# Mutating an antibody Fv against Entamoeba POP5

The target was ribonuclease P/MRP protein subunit POP5 from Entamoeba, or possibly one domain of it: MVRVKSRYLLIHAVPSGIGEPIDIAKGEFQTLIVAGVRQLYGIFGAGCCLKTGIIYTNWLKTGIVIIKCRFERLNMIKTTMKYFGSERLPFPFKMNVVHVSGTIRSCKREAIKYDSRATF

The starting binder was an antibody Fv: VH: QVQLVQSGAEVKKPGASVKVSCKAFGYTFIKYSIHWVRQAPGQGLEWVGWIYINIDLINYAQKFQGRVTMTRDTSISTAYMELSRLRSDDTAVYYCARARRLMSPLDIWGQGTMVTVSS VL: DIQMTQSPSSVSASVGDRVTIACRASESVEKFLNWYQQRPGKAPQLLIYAADRLQSGVPSRFSGSGSGTDFTLTINSLQPEDFATYYCQQSSSLSSTFGGGTKLEIK

Backbone model:
């Protein structure tokens, strides 16, 4: 029996450049994460991150996003988020990881500080 | 001014290929995606696929999988759509359109390229 | 793929009328629903994105509403230039789809 440890990342996403707020479907965001991992770590790394879960998004109002990943993938995902909006990953927004926890409860508590509508 | 300018009309025989170009002006090409949408005479809009310019990330509609290839040349701010093994029902106006995200909305459209497939 | 159904397929109306066009998705697209106008012989133009947000330069007589599976485009006080075909498009899935279109004709 394999015990899977998960981590939750609370992310504050900021649009890169001048313009309208960006609203991104969960599937689109997951594709960007996998593409970012592929760009930085190659195809093997991207395959390892296919199970990244998008738990919560509020792109238009607060920019708050919560994602779930396996513990073993945490550092790769954090690094990938760091490069969003850079020349390495020129996507139209930057991602600030503001909290990491092993439980969704801790992540939700932090999220409410930014987004009062984050009820999950 | 922001615009997309497409290559001219094409007449092709069944079985041939066509490559339509879409040149971008007035914006940073690599920060957007290009979608291709076609419209057969008297018909509605049909999505063909998208390409995200900077990292060559691509997605095609299932109907066109295996026959369509989307590419770009960032040095000349140009996207391309190539459709192979043409059939008469591929006769349509082919549009390119810009999206700020990988997917819609499509905020700037090219003028369209008529592709006619006839024997 | 997510199926997009527009109704009606055509509508006749007079200048000054209020017209409502419906779009239904086969599964939830949340608010990732866009509206386009296509005048005869022209490329489509974006009117509404994110279900209810007006694109820059679009007259305020156009409005959108809805979320999930049911969406509407409303045109208040039709003008002569509004006689065109209107398309909805979902952008929730990686494989986007358009509705079949609604042709708005002068009565």
């Amino acid at each position: 029996m394999v015990r899977v440890k998960s981590r939750y990342l609370l992310i504050h996403a900021v649009p890169s450049g001048i313009g309208e707020p960006i609203d991104i479907a969960k599937g689109e965001f997951q594709t960007l994460i996998v593409a970012g991992v592929r760009q930085l770590y190659g195809i093997f790394g991207a395959g390892c991150c296919l199970k990244t879960g998008i738990i919560y998004t509020n792109w238009l109002k607060t920019g708050i996003v919560i994602i779930k990943c396996r513990f073993e993938r945490l550092n790769m995902i954090k690094t990938t988020m760091k490069y969003f909006g850079s020349e390495r990953l020129p996507f139209p927004f930057k991602m600030n990881v503001v909290h990491v926890s092993g439980t969704i409860r801790s992540c939700k508590r932090e999220a409410i500080k930014y987004d009062s509508r984050a009820t999950f | 001014q922001v615009q997309l300018v497409q290559s001219g009309a094409e007449v092709k025989k069944p079985g041939a290929s066509v490559k339509v170009s879409c040149k971008a002006f007035g914006y940073t090409f690599i920060k957007y995606s290009i979608h291709w949408v076609r419209q057969a005479p008297g018909q509605g809009l049909e999505w063909v696929g998208w390409i995200y310019i900077n990292i060559d990330l691509i997605n095609y509609a299932q109907k066109f999988q295996g026959r369509v290839t989307m590419t770009r040349d960032t040095s000349i701010s140009t996207a391309y759509m190539e459709l192979s093994r043409l059939r008469s029902d591929d006769t349509a106006v082919y549009y390119c359109a810009r999206a700020r995200r990988l997917m819609s909305p499509l905020d700037i459209w090219g003028q369209g390229t008529m592709v006619t497939v006839s024997s | 793929d997510i199926q997009m159904t527009q109704s009606p397929s055509s509508v006749s109306a007079s200048v000054g009328d209020r017209v409502t066009i419906a779009c239904r998705a086969s599964e939830s697209v949340e608010k990732f629903l866009n509206w386009y106008q296509q005048r005869p012989g022209k490329a489509p133009q974006l009117l509404i994105y994110a279900a209810d947000r007006l694109q820059s330069g679009v007259p305020s007589r156009f409005s959108g509403s809805g979320s999930g599976t049911d969406f509407t485009l409303t045109i208040n006080s039709l003008q002569p230039e509004d006689f065109a075909t209107y398309y909805c498009q979902q952008s929730s899935s990686l494989s986007s789809t358009f509705g079949g279109g609604t042709k708005l004709e002068i009565k």

Binder residues carry H: for the heavy chain or L: for the light chain, numbered sequentially along each, and target residues have no prefix. All structures, and all judgments of stronger, weaker or unchanged binding, came from computation rather than experiment.

The site comprised a helix bearing Glu28, Thr31, Leu32, Ala35 and Gln39, a loop stretch from Glu20 to Ala25, and another loop around Pro90. In the starting model, CDR-H3 met the helix and the first loop, while CDR-H2 covered Ala35, Gln39, Pro90 and Phe91. The light chain lay along the first loop and also reached Thr31 and Leu60. Each variant was compared with its parent, the best design up to that point.

## H:Arg100 to Met

Changing H:Arg100 to Met in CDR-H3 left the score about level, and the parent was kept. Arginine had rested against Ile22, which methionine only grazed. The H:Arg101 salt bridge to Glu28 and the L:Tyr49 hydrogen bond to Glu20 also disappeared, suggesting that neither was essential here.

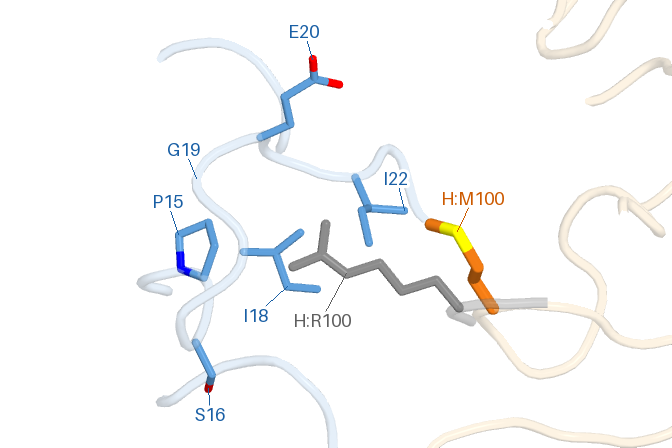
H:Arg100 to Met near Glu20 and Ile22, with the old side chain gray, the new one orange and target residues blue. Only one of the repeated predictions is pictured each time, with dashes for its possible hydrogen bonds; the description keeps to bonds found in a majority of the models.

## H:Arg101 to Asn

The variant with H:Arg101 to Asn scored far below the parent. This CDR-H3 arginine had contacted Ile22 and Ile24, hydrogen-bonded to the Asp23 backbone and formed a salt bridge with Glu28. Short, neutral asparagine may have replaced too little of that network, although the variant could not be placed reliably on the target.

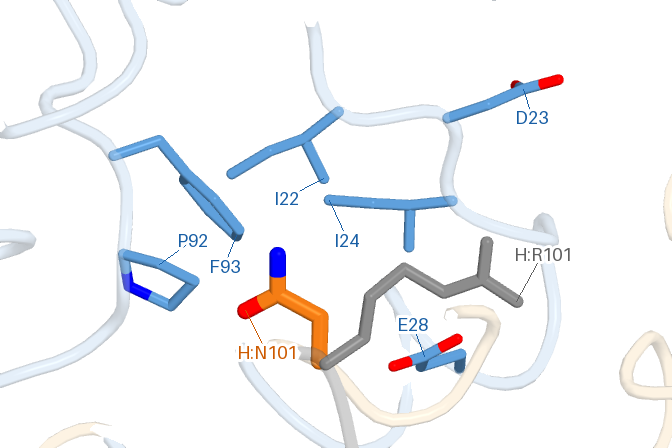
H:Arg101 to Asn, overlaid on the parent's pose near Ile22, Asp23 and Glu28.

## L:Ser92 to Lys

L:Ser92 to Lys, in CDR-L3, underperformed badly in silico. Serine had only brushed Ala25, and no dependable binding geometry emerged for lysine. A long, charged side chain plausibly made a poor neighbor for that alanine's methyl group.

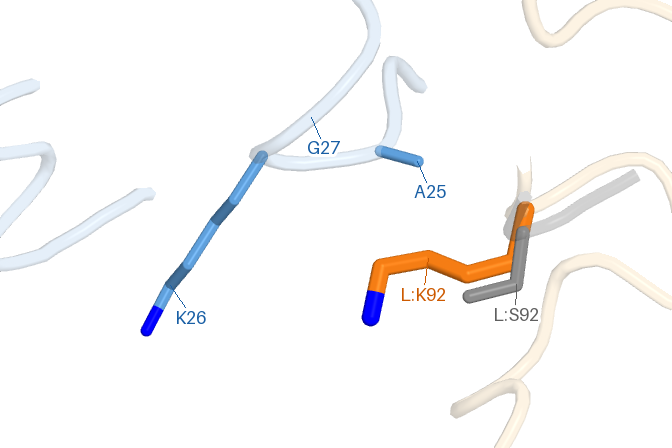
L:Ser92 to Lys, superimposed on the parent's pose beside Ala25, Lys26 and Gly27.

## H:Asn54 to Thr, L:Tyr49 to Asp and L:Ser91 to Glu

Together, H:Asn54 to Thr, L:Tyr49 to Asp and L:Ser91 to Glu roughly matched the parent and were not retained. Threonine preserved the CDR-H2 contact with Pro90, and glutamate in CDR-L3, like serine, hardly reached Ala25. The framework aspartate lost tyrosine's hydrogen bond to Glu20. Elsewhere, H:Tyr52 lost its bond to the Pro90 backbone and H:Arg100 its packing against Ile22. These losses were either cheap or offset in ways the contacts did not reveal.

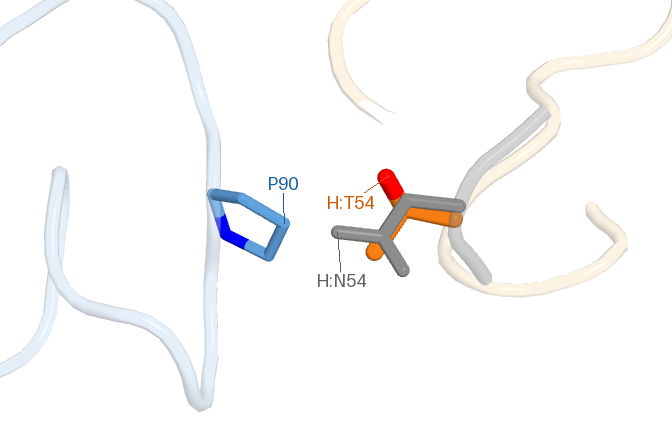
H:Asn54 to Thr beside Pro90.

## L:Phe32 to Thr

With L:Phe32 to Thr, the design fell far below the parent. The CDR-L1 ring had lain across Asp23, Ile24 and Ala25. The variant's placement was uncertain, but a small, branched threonine probably could not cover the same stretch of loop.

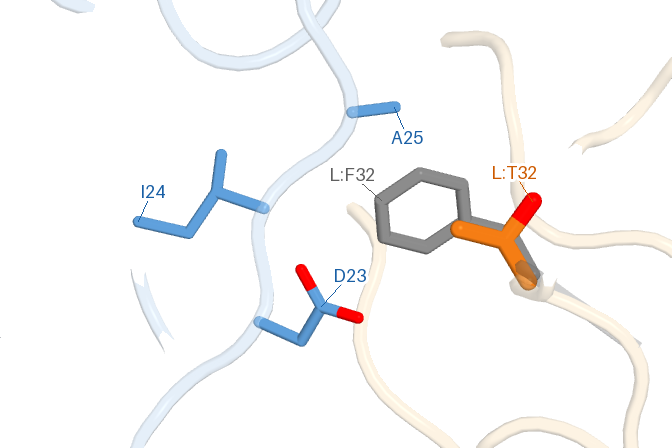
L:Phe32 to Thr, overlaid on the parent's pose against Asp23, Ile24 and Ala25.

## L:Ser92 to Tyr

L:Ser92 to Tyr outperformed the parent in silico and was carried forward. Where serine had scarcely reached Ala25, tyrosine settled against it. Since lysine had fared so poorly here, the benefit likely came from a broad, uncharged ring and not from length alone.

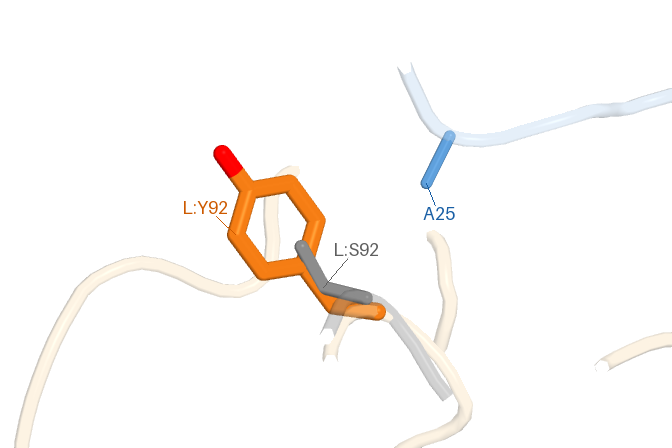
L:Ser92 to Tyr beside Ala25.

## H:Arg100 to Lys

Made on the new parent, H:Arg100 to Lys scored far lower. In this background, arginine lay against Glu20 and formed a salt bridge with it, whereas the lysine variant gave no trustworthy model of the complex. Positive charge alone was apparently insufficient, perhaps because lysine lacks the reach and spread of arginine's guanidinium group.

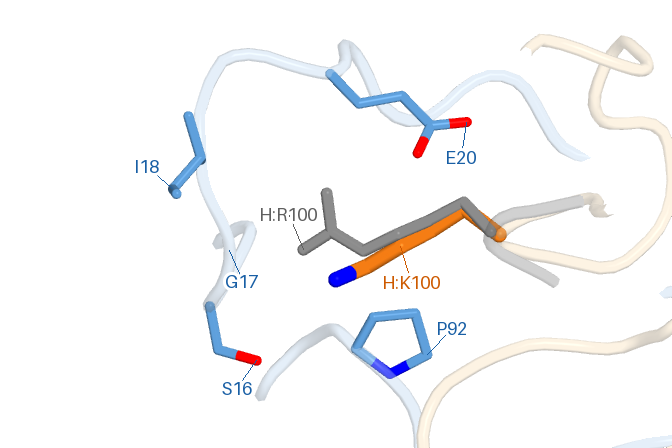
H:Arg100 to Lys, superimposed on the parent's pose near Ser16, Glu20 and Pro92.

## H:Arg100 to Leu

H:Arg100 to Leu also underperformed by a wide margin, with no reliable placement. Leucine could not have kept the salt bridge to Glu20. Uncharged methionine had been tolerated, but in a parent lacking that bridge, so the difference may reflect the background or leucine's shorter, branched shape.

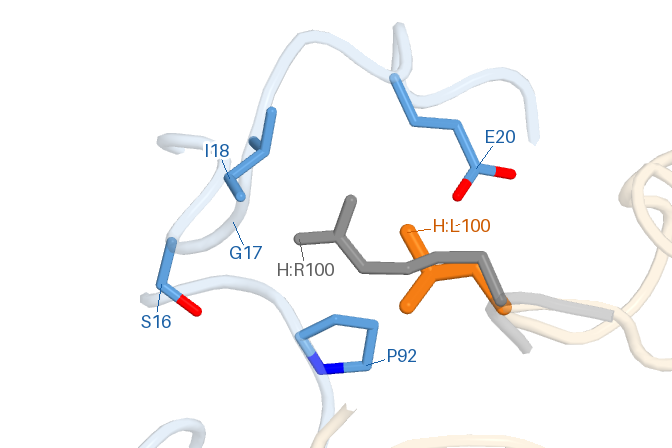
H:Arg100 to Leu, overlaid on the parent's pose near Ser16, Glu20 and Pro92.

## L:Phe32 to Trp

The mutation L:Phe32 to Trp scored far below the parent. Phenylalanine had still covered Asp23 through Ala25, and the variant's binding geometry was unresolved. Read alongside threonine, the result suggested a close fit that tolerated neither a small polar group nor a larger ring.

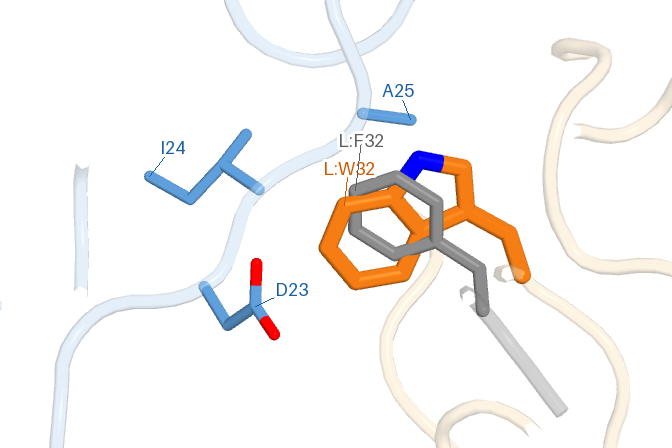
L:Phe32 to Trp beside Asp23, Ile24 and Ala25.

## H:Asn54 to Ala

H:Asn54 to Ala scored above the parent, and this variant took its place. Both residues sat against Pro90, so the contacts did not explain the gain. One possibility is that a methyl group met the nonpolar proline ring without the cost of stripping water from an amide.

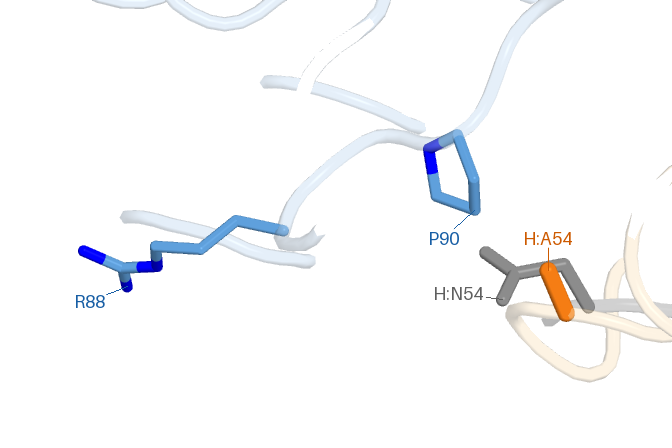
H:Asn54 to Ala near Arg88 and Pro90.

## H:Leu102 to Phe, L:Phe32 to Leu and L:Leu94 to Arg

Combining H:Leu102 to Phe, L:Phe32 to Leu and L:Leu94 to Arg put the variant far below the parent. In CDR-H3, phenylalanine touched Thr31 in addition to Glu28 and Leu32, but the backbone hydrogen bond to Glu28 was gone. L:Leu32 kept Asp23 and Ala25 while losing Ile24, and L:Arg94 in CDR-L3 kept Thr31 while losing Glu28, despite their opposite charges. Any of these losses could have contributed.

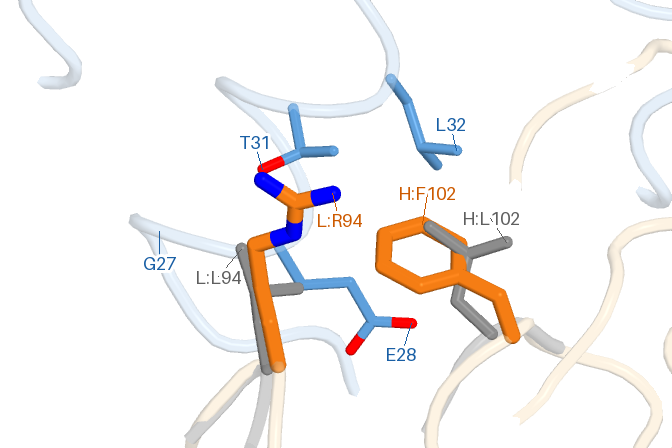
H:Leu102 to Phe and L:Leu94 to Arg around Gly27, Glu28, Thr31 and Leu32.

## H:Leu102 to Tyr

On its own, H:Leu102 to Tyr underperformed heavily in silico. Leucine had nestled against Glu28 and Leu32 while its backbone bonded to Glu28. No convincing arrangement was found for tyrosine, whose bulky ring may have crowded the helix.

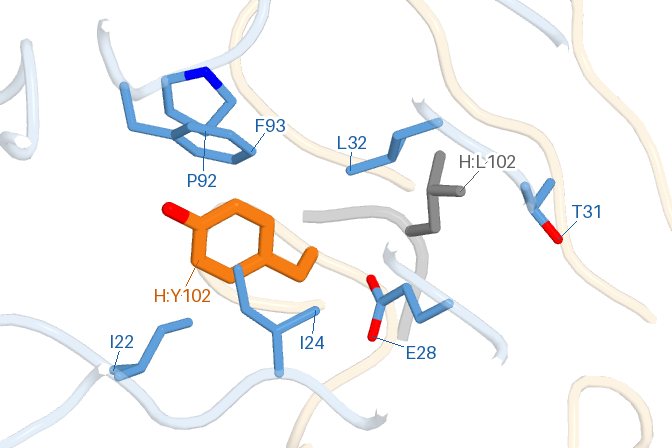
H:Leu102 to Tyr among Ile24, Glu28, Thr31 and Leu32.

## H:Leu57 to Gln, H:Arg101 to Lys and L:Phe32 to Leu

The variant carrying H:Leu57 to Gln, H:Arg101 to Lys and L:Phe32 to Leu scored far lower and could not be positioned with confidence. In the parent, H:Leu57 of CDR-H2 touched Thr31 and Ala35, H:Arg101 bonded to the Asp23 backbone and Glu28, and L:Phe32 covered Asp23 through Ala25. Added polarity, a reshaped charge and a missing ring were all possible causes, and their effects could not be separated.

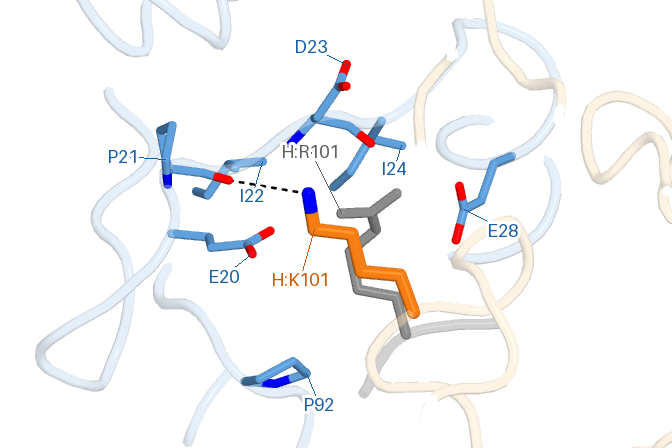
H:Arg101 to Lys near Ile22, Asp23 and Glu28.

## L:Arg53 to Lys

L:Arg53 to Lys made little difference to the score, so the parent stood. This CDR-L2 arginine had only skimmed Pro21, and lysine made no lasting contact, consistent with a peripheral position. Elsewhere, H:Arg101 gained contacts with Pro92 and Phe93, while L:Leu94 lost its contact with Glu28.

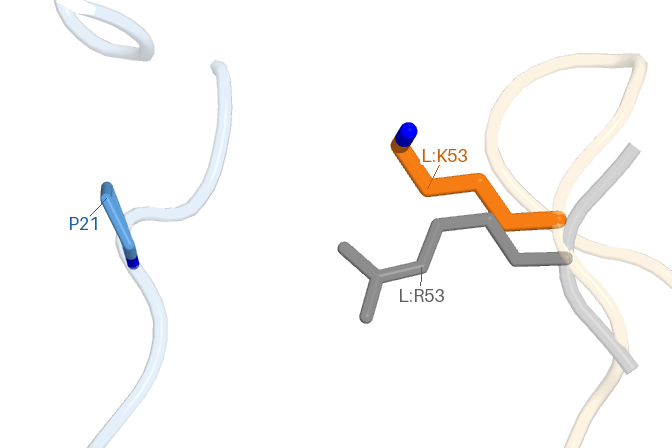
L:Arg53 to Lys near Pro21.

## H:Ile55 to Met, H:Arg101 to Thr and L:Arg53 to Lys

As a set, H:Ile55 to Met, H:Arg101 to Thr and L:Arg53 to Lys outperformed the parent in silico, and all three were kept. In CDR-H2, isoleucine had contacted Phe91, whereas the longer, flexible methionine also reached Ala35 and Leu89. Threonine gave up the salt bridge and the Asp23 backbone bond, but hydrogen-bonded to Glu28 and lay against Ile22 and Pro92. Its hydroxyl and methyl groups may have suited this mixed surface better than asparagine's amide had.

L:Lys53 only brushed Leu60 and had been neutral alone. The gain therefore probably came from the heavy chain, though neither mutation there was tested separately.

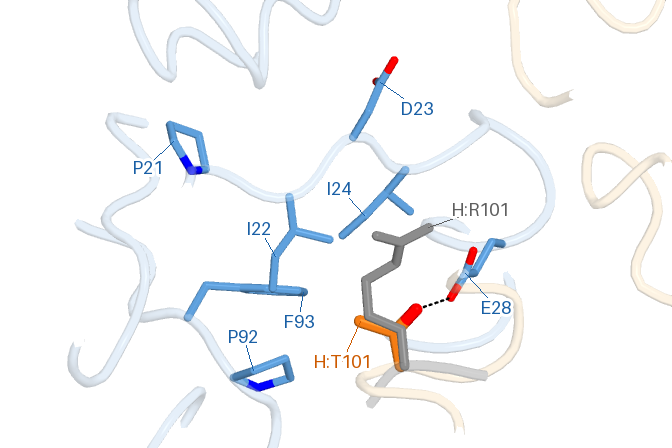
H:Arg101 to Thr among Ile22, Asp23, Glu28 and Pro92.

## H:Met55 to Ile, H:Asp56 to Gly and L:Leu94 to Pro

With H:Met55 to Ile, H:Asp56 to Gly and L:Leu94 to Pro, the variant scored below the parent and was set aside. Isoleucine kept Phe91 but traded Ala35 and Leu89 for Gln39, and proline touched Gly27 in place of Glu28 and Thr31. Neither H:Asp56 nor H:Gly56 engaged the target steadily. Poorer packing could explain the drop, as could altered loop flexibility from glycine or proline.

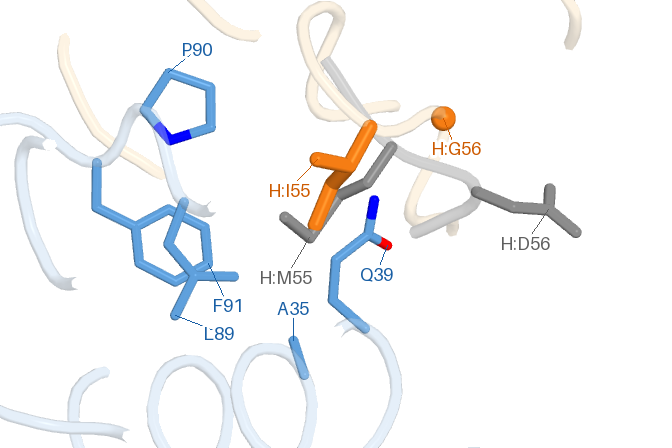
H:Met55 to Ile and H:Asp56 to Gly near Ala35, Gln39, Leu89 and Phe91.

## The resulting design

The best design combined H:Asn54 to Ala, H:Ile55 to Met, H:Arg101 to Thr, L:Arg53 to Lys and L:Ser92 to Tyr. It scored far above the start, and its interface was predicted with moderate confidence.

Its sequence was: VH: QVQLVQSGAEVKKPGASVKVSCKAFGYTFIKYSIHWVRQAPGQGLEWVGWIYIAMDLINYAQKFQGRVTMTRDTSISTAYMELSRLRSDDTAVYYCARARTLMSPLDIWGQGTMVTVSS VL: DIQMTQSPSSVSASVGDRVTIACRASESVEKFLNWYQQRPGKAPQLLIYAADKLQSGVPSRFSGSGSGTDFTLTINSLQPEDFATYYCQQSYSLSSTFGGGTKLEIK

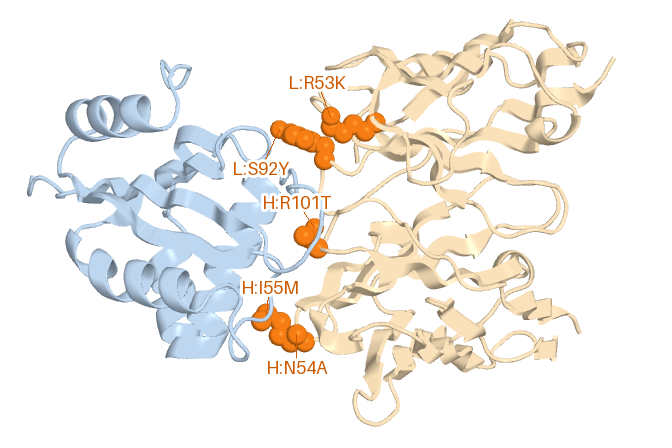
The whole final complex, with the target pale blue, the binder pale orange and side chains that differ from the start as orange spheres.

## What POP5 wanted from a binder

The predictions favored a CDR-H3 gathered around Glu28, with backbone hydrogen bonds from H:Leu102 and H:Met103 and a further bond from H:Thr101. Position H:101 did not need a charge, at least alongside the accompanying mutations, since threonine offered both a polar partner and nonpolar contact. Leucine was preferred to aromatics at H:102, and arginine was the safest choice at H:100 beside Glu20, although methionine was tolerated in the starting background.

Around that center, the models favored well-fitted, largely nonpolar side chains: phenylalanine at L:32 across Asp23 to Ala25, tyrosine at L:92 on Ala25, and alanine at H:54 on Pro90. Methionine at H:55 and leucines at H:57 and L:94 covered the helix, though their support came only from combined mutations. H:Tyr52 engaged Pro90 and Phe91 but was never varied, while L:49 and L:53 appeared to matter little.

The predictions argued against threonine or tryptophan at L:32, lysine at L:92, lysine or leucine at H:100, asparagine at H:101 and tyrosine at H:102. Even swaps that preserved charge or aromatic character could sharply weaken predicted binding, so side-chain shape seemed to matter as well as chemical class.